Nanobody swaps against a Ciceribacter GFA family protein

The surface this nanobody covers on its target, a GFA family protein from Ciceribacter, consists of strands bearing leucine, tyrosine, isoleucine and lysine. Nearby lie a helical aspartate and loops offering methionine, proline and arginine.

Target sequence: MPSNDELPQERRLRGGCMCEAVTYEVADNFLYAINCHCSKCRRTTGSAFKPIAGVAVEDFEVTAGTDNLFRHGDPDGIHDMHCRTCGSLVYSWIAERGTVKVHVPMGTLMDAPSIRPAMHIFVGSKAPWFEITDDLPQYVSFPP

Starting nanobody: EVQLVESGGGLVQAGGSLRLSCVASGIDIEKYEMAWYRQPPGNERDWVATIYRSSISYADSVKGRFTVSRDNAKNTLYLQMNSLEPEDTATYYCWDWANAIWGQGTLVTVSS

Predicted complex (target, then binder):
Amino acid sequence: MPSNDELPQERRLRGGCMCEAVTYEVADNFLYAINCHCSKCRRTTGSAFKPIAGVAVEDFEVTAGTDNLFRHGDPDGIHDMHCRTCGSLVYSWIAERGTVKVHVPMGTLMDAPSIRPAMHIFVGSKAPWFEITDDLPQYVSFPP
Amino acid sequence: EVQLVESGGGLVQAGGSLRLSCVASGIDIEKYEMAWYRQPPGNERDWVATIYRSSISYADSVKGRFTVSRDNAKNTLYLQMNSLEPEDTATYYCWDWANAIWGQGTLVTVSS
Repeated sequence: MPSNDELPQERRLRGGCMCEAVTYEVADNFLYAINCHCSKCRRTTGSAFKPIAGVAVEDFEVTAGTDNLFRHGDPDGIHDMHCRTCGSLVYSWIAERGTVKVHVPMGTLMDAPSIRPAMHIFVGSKAPWFEITDDLPQYVSFPP
Repeated sequence: EVQLVESGGGLVQAGGSLRLSCVASGIDIEKYEMAWYRQPPGNERDWVATIYRSSISYADSVKGRFTVSRDNAKNTLYLQMNSLEPEDTATYYCWDWANAIWGQGTLVTVSS
């Protein structure tokens, strides 16, 4: 009877880059999931938007290939970590407002998370060739 | 169904204090990033504070005056507001990042 022990909420998900030289584990305990349409997210992924799952730092761990990570951005602030070999965006480090959390690009997850994106943000920068067809809330920048 | 209900607003003189409550149902607020926002009359909503796990952050305009706390047993988020100024007059909302849900808001009016 695992309900009293709260063990099931600690399900661990695997993830990694395209070539699997860099892998991670993350607890299935995400703070939020969001589709970000900002120009930085589009360009760093080469996609119409970046599906982001936010997680506390203590719930995320690189399990292999730490030395194969390439950092782009502010080392003391917000930066993206790519695999040096295949180029995949593996995770982003979000140090702001006196706290730190990790953004996982949901496409790098190898196991399905329990959370799904709840909104679209920065749709003021949405790719003009892409149409949002779901009914999720859309925000020009952040939620008002 | 997720619902957030704010309460505790009212009329207060400058320098006074209020404590706002946000009672959540259908969600365990301990698991997700929660936030307080406020909407001054005739203006857009502004971020006030964020809490997730043990991490709390505040907008510069409220640091040192406002304190966020949480009672997990009551599934309730609090905003203690001290040293209130007329510029703090706004409708205050709690926000659930995981479900994209706002509460209905509670009005705070600070008289000079």

All structures and outcomes here are computed, so read every effect on binding as a prediction. Numbering is sequential along each chain and follows no antibody scheme.

Initially, the binder's CDR3 tryptophans W95 and W97 cover target M119 and P143, while binder E33 and R53 form salt bridges with target K101 and D59, respectively. Every swap is made in the binder, on the best design so far, called the incumbent.

1. With W97V and N99M in CDR3, the design ranks far worse than the start. Binder W97 lies against target Y32, I34, M119 and P143, whereas N99 only grazes target A118. The variant has no reliable placement. Valine probably cannot cover the broad nonpolar patch that an indole does, though N99M may contribute.

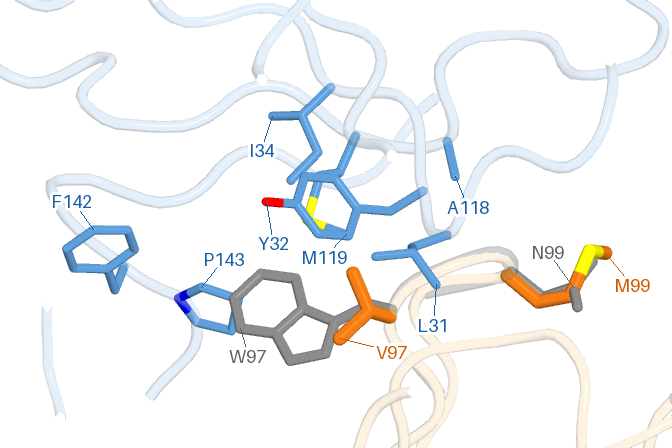
W97V and N99M overlaid on the earlier pose near target Y32, A118 and M119, with old side chains gray, new ones orange and target residues blue. Throughout, dashed lines are the polar contacts of just the one model drawn; the text counts only contacts that most of the models share.

2. E33D in CDR1 and S55G in CDR2 are predicted to be strongly deleterious together. Binder E33 rests on target Y32 and pairs with K101, while binder S55 skims target T99. No dependable complex emerges afterward. Aspartate keeps the charge but may be too short, and glycine may loosen CDR2.

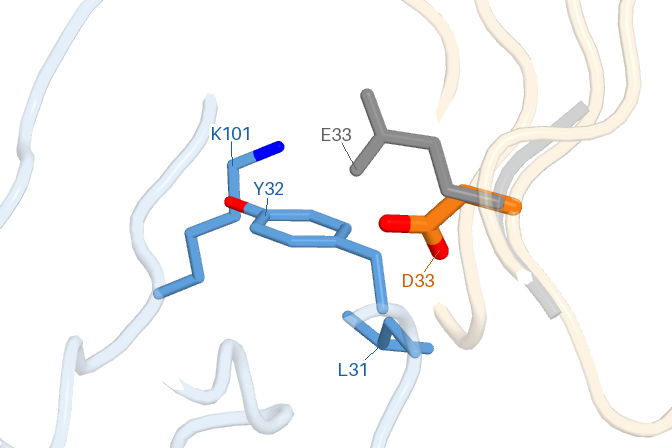
E33D overlaid on the earlier pose beside target Y32 and K101.

3. Combining I56L in CDR2 with W95L in CDR3 is predicted to be neutral, so the start remains the incumbent. Position 56 brushes target T99 either way. Leucine at 95 gives up target M119 and P143, while binder framework residue W102 trades contact with target P144 for a hydrogen bond to Y139, which may offset the loss.

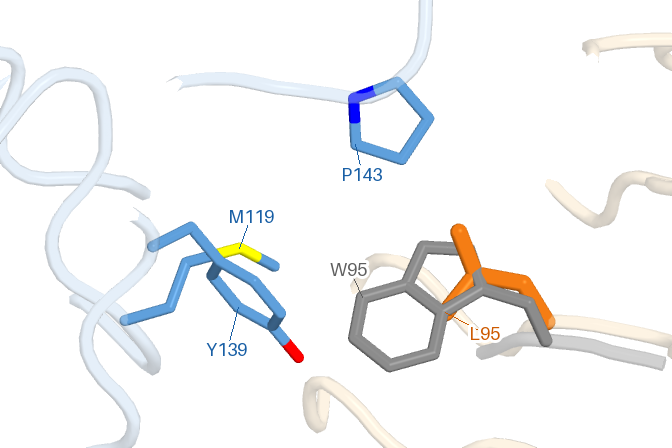
W95L with target M119, Y139 and P143.

4. The design carrying K31R in CDR1 plus R53K and S57G in CDR2 outperforms the start in silico, and all three swaps carry forward. Binder K53 keeps the salt bridge to target D59 but lacks arginine's hydrogen bond to the target N29 backbone. Binder R31 remains peripheral, adding a faint touch on target D28. Glycine at 57 reduces contact with target R97, and binder W102 leaves target P144. These changes, mostly losses, do not explain the gain.

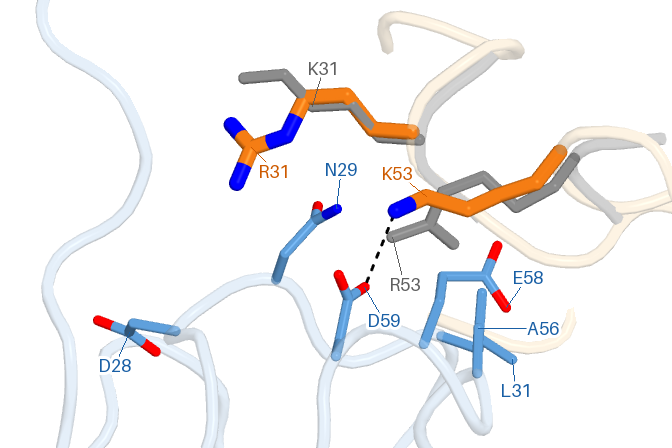
R53K and K31R near target D28, N29 and D59.

5. G57A in CDR2 with A100T in CDR3 has a large negative predicted effect. In the incumbent, binder A100 nestles against target A118 and M119, and G57 lies near target R97 and T99. The variant docks differently, with A57 against target V140 and T100 just reaching target K40 and I78. Extra bulk at either position may disfavor the original fit.

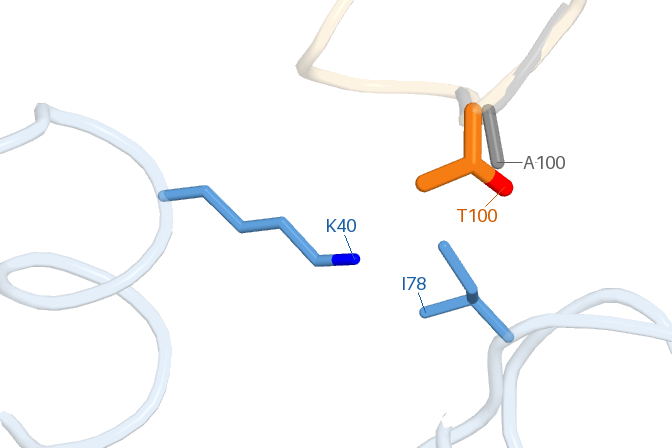
A100T near target K40 and I78, with the old binder overlaid on the variant's pose.

6. With E33Q in CDR1 and Y52F in CDR2, the design is expected to be a much stronger binder and becomes the incumbent. Binder Q33 still rests on target Y32 and replaces the K101 salt bridge with a hydrogen bond. Binder F52 retains target L31, T99 and K101, losing A56 and the hydroxyl's bond to the V100 backbone. Binder W97 also loses target I34. A neutral amide and a plain ring may be cheaper to remove from water, but neither swap is tested alone.

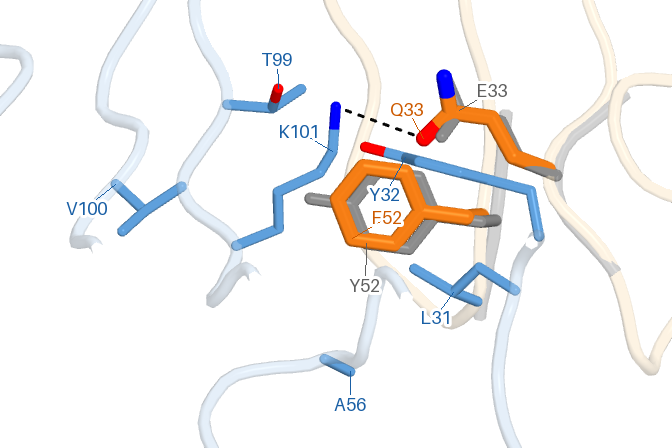
Y52F and E33Q among target L31, Y32, V100 and K101.

7. K53Y and Y58D, both in CDR2, make a design that ranks far worse. Binder K53 contacts target A56 and pairs with D59, while Y58 only skirts target R97. The variant cannot be placed with confidence. Losing the positive charge opposite target D59 is a plausible cause, although Y58D may share responsibility.

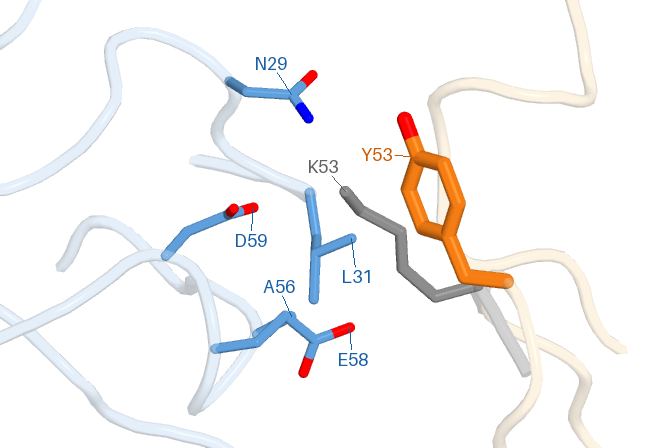
K53Y overlaid on the earlier pose near target A56, E58 and D59.

8. The CDR2 pair F52A and G57S underperforms heavily in silico. Alanine keeps target L31 but no longer reaches T99 or K101, and serine, like glycine, only grazes target R97 and T99. Binder Q33 gains a backbone hydrogen bond with target L31, and binder W97 regains target I34. Those gains apparently cannot replace the ring, the likelier loss given that the start accommodates serine at 57.

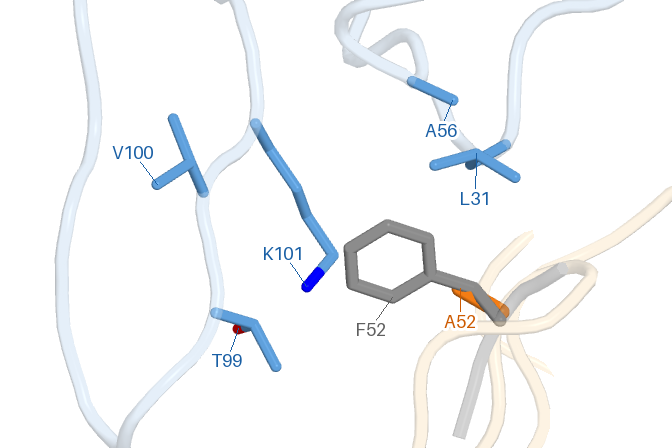
F52A with target L31, T99 and K101.

9. For S55P and G57T in CDR2, the predicted effect is strongly negative. The incumbent's S55 sits against target T99, with G57 close by, and the variant finds no convincing binding mode. Proline restricts the backbone and threonine adds a branched side chain, so either could distort this stretch of the loop.

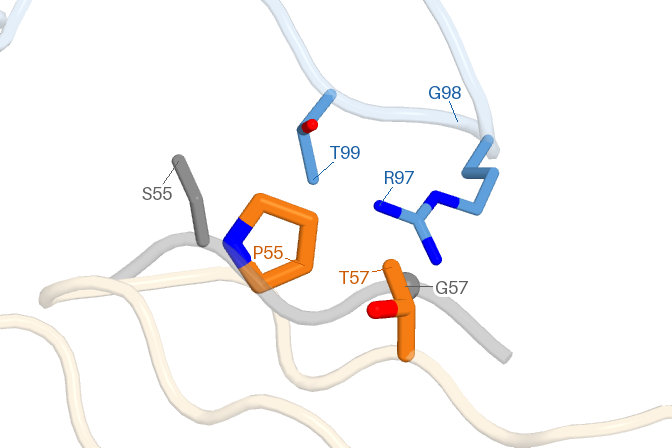
S55P and G57T beside target R97, G98 and T99.

10. Y32F in CDR1 plus N99D in CDR3 is expected to give a much weaker binder. Beforehand, binder Y32 leans on target L31 and N99 lightly meets target A118; afterward, the placement is uncertain. Those contacts do not show why removing a hydroxyl and adding a negative charge should cost so much.

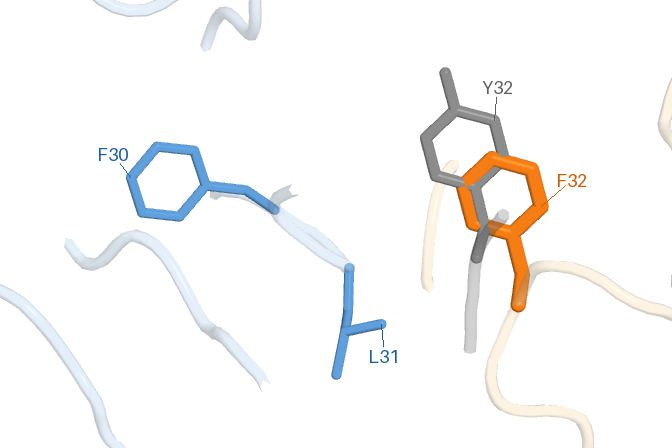
Binder swap Y32F next to target F30 and L31.

11. Together, K53D and Y58M in CDR2 are predicted to be highly deleterious. Aspartate replaces the lysine that pairs with target D59, and methionine replaces a ring with little contact to target R97. No trustworthy pose results. Repulsion from target E58 and D59 is a reasonable inference.

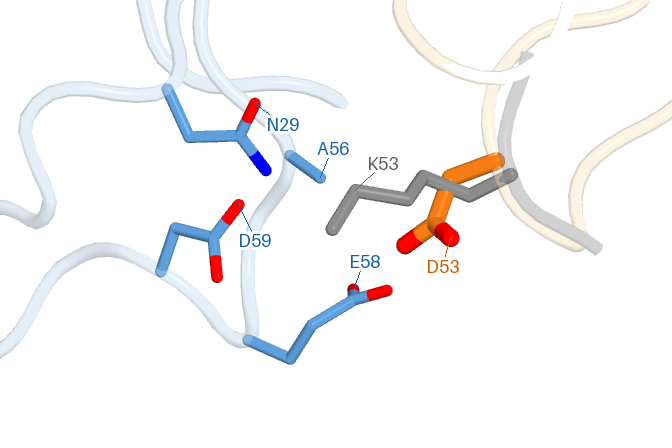
K53D overlaid on the earlier pose beside target E58 and D59.

12. A design with S55W in CDR2 and A98V and N99I in CDR3 ranks far worse. Binder S55 contacts target T99, while A98 and N99 lie at the fringe near target A118. All three swaps add hydrophobic bulk and could crowd the interface, but the modeled complex is too uncertain to single one out.

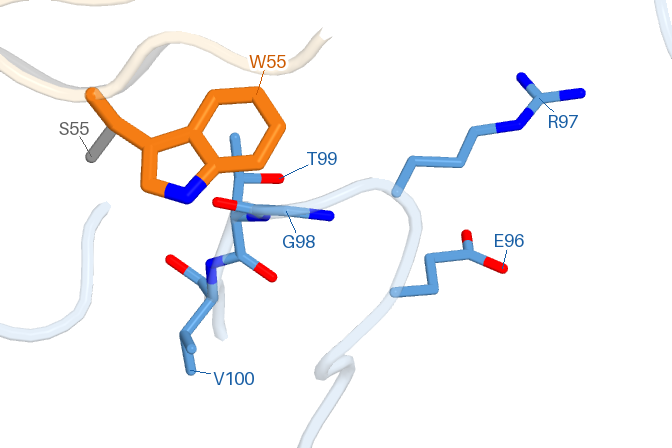
S55W overlaid on the earlier pose near target R97, G98 and T99.

13. With K53W and G57E in CDR2, the design underperforms by a wide margin in silico and has no well-defined pose. Tryptophan cannot reproduce lysine's salt bridge to target D59. Glutamate at 57 could in principle pair with nearby target R97, but nothing suggests that it compensates.

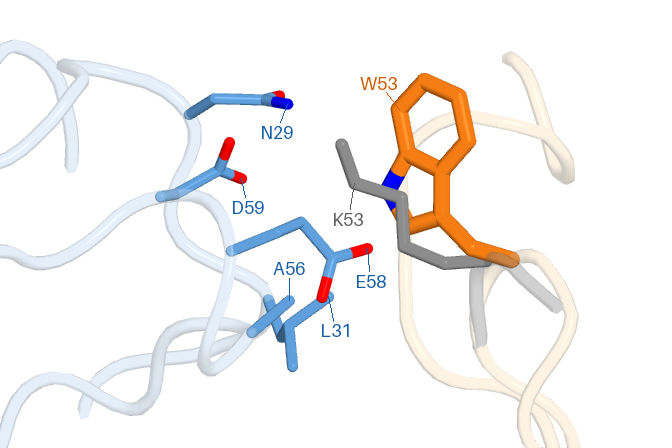
K53W overlaid on the earlier pose near target A56 and D59.

14. I27V and D28T in CDR1 are predicted to be beneficial as a pair, and both join the incumbent. Neither original residue contacts the target consistently. Now binder V27 brushes target D5, and the backbone of binder T28 hydrogen-bonds to that aspartate. Binder Q33 also gains a backbone-to-backbone bond with target L31. Removing a negative charge may let CDR1 approach target D5, though I27V could also help reshape the loop.

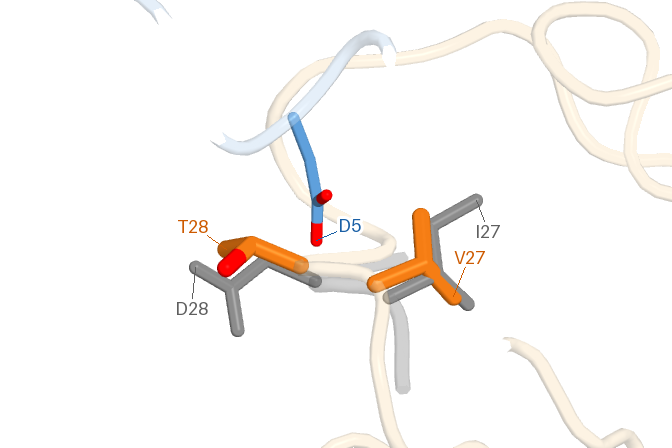
D28T and I27V beside target D5.

15. Reverting two positions, R31K in CDR1 and K53R in CDR2, leaves the ranking about unchanged, and the incumbent stays. Position 31 exchanges contact with target Q9 for glancing ones with N29, F30 and L31. Binder R53 loses target A56 and adds hydrogen bonds to N29 while preserving the D59 salt bridge. Either basic residue seems to serve at 53.

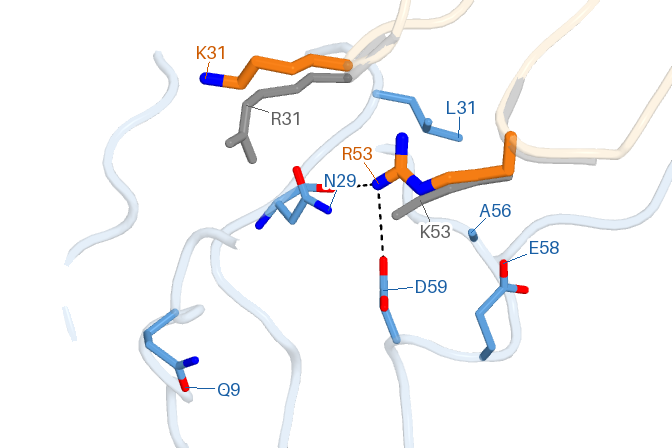
K53R and R31K with target Q9, N29 and D59.

16. Y32H in CDR1 and F52G in CDR2 have a sharply negative predicted effect. Histidine loses target D5 and scarcely reaches L31, while glycine abandons the ring's contacts with target L31, T99 and K101. Binder Q33 also loses its bond to target K101. New contacts from binder R31, T50 and S54 to target N29, T99 and E58, respectively, appear to be poor substitutes.

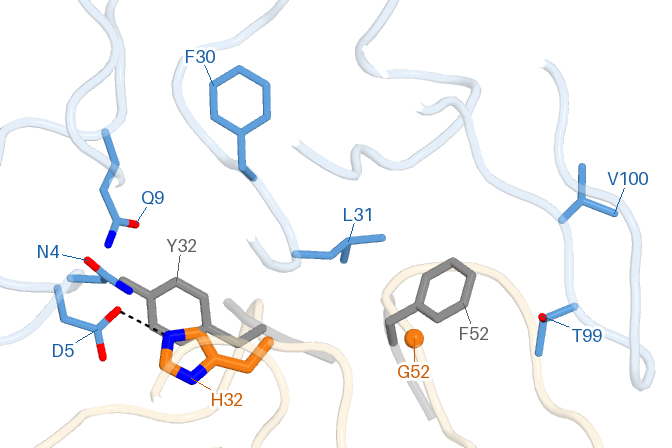
Y32H and F52G near target D5, L31 and T99.

The best overall is design 14, which carries I27V, D28T, K31R, E33Q, Y52F, R53K and S57G. It ranks far better than the start and has a confidently predicted interface.

Final sequence: EVQLVESGGGLVQAGGSLRLSCVASGVTIERYQMAWYRQPPGNERDWVATIFKSSIGYADSVKGRFTVSRDNAKNTLYLQMNSLEPEDTATYYCWDWANAIWGQGTLVTVSS

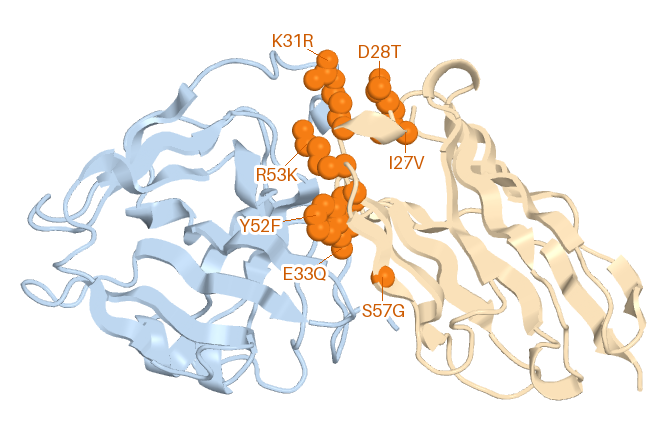
The final complex, with the target pale blue, the binder pale orange and side chains that differ from the start shown as orange spheres.

Against this target, the predictions favor aromatic cover from the binder: W97 over target Y32, I34, M119, F142 and P143; F52 over target L31, T99 and K101; and Y32 against target D5 and L31. Binder framework residues Y37, W47 and W102 extend the footprint to target P144, R97 and Y139, respectively. Binder W95 also contacts the target but appears replaceable by leucine.

For polar contacts, they favor glutamine at 33 to reach target K101, lysine or arginine at 53 facing target D59, and valine and threonine at 27 and 28 near target D5. Small residues seem to suit binder positions 55, 57 and 100. The predictions argue against shrinking the rings at 52 or 97, removing the positive charge at 53, or crowding those small positions. Because every design changes several residues, each single-position preference remains an inference.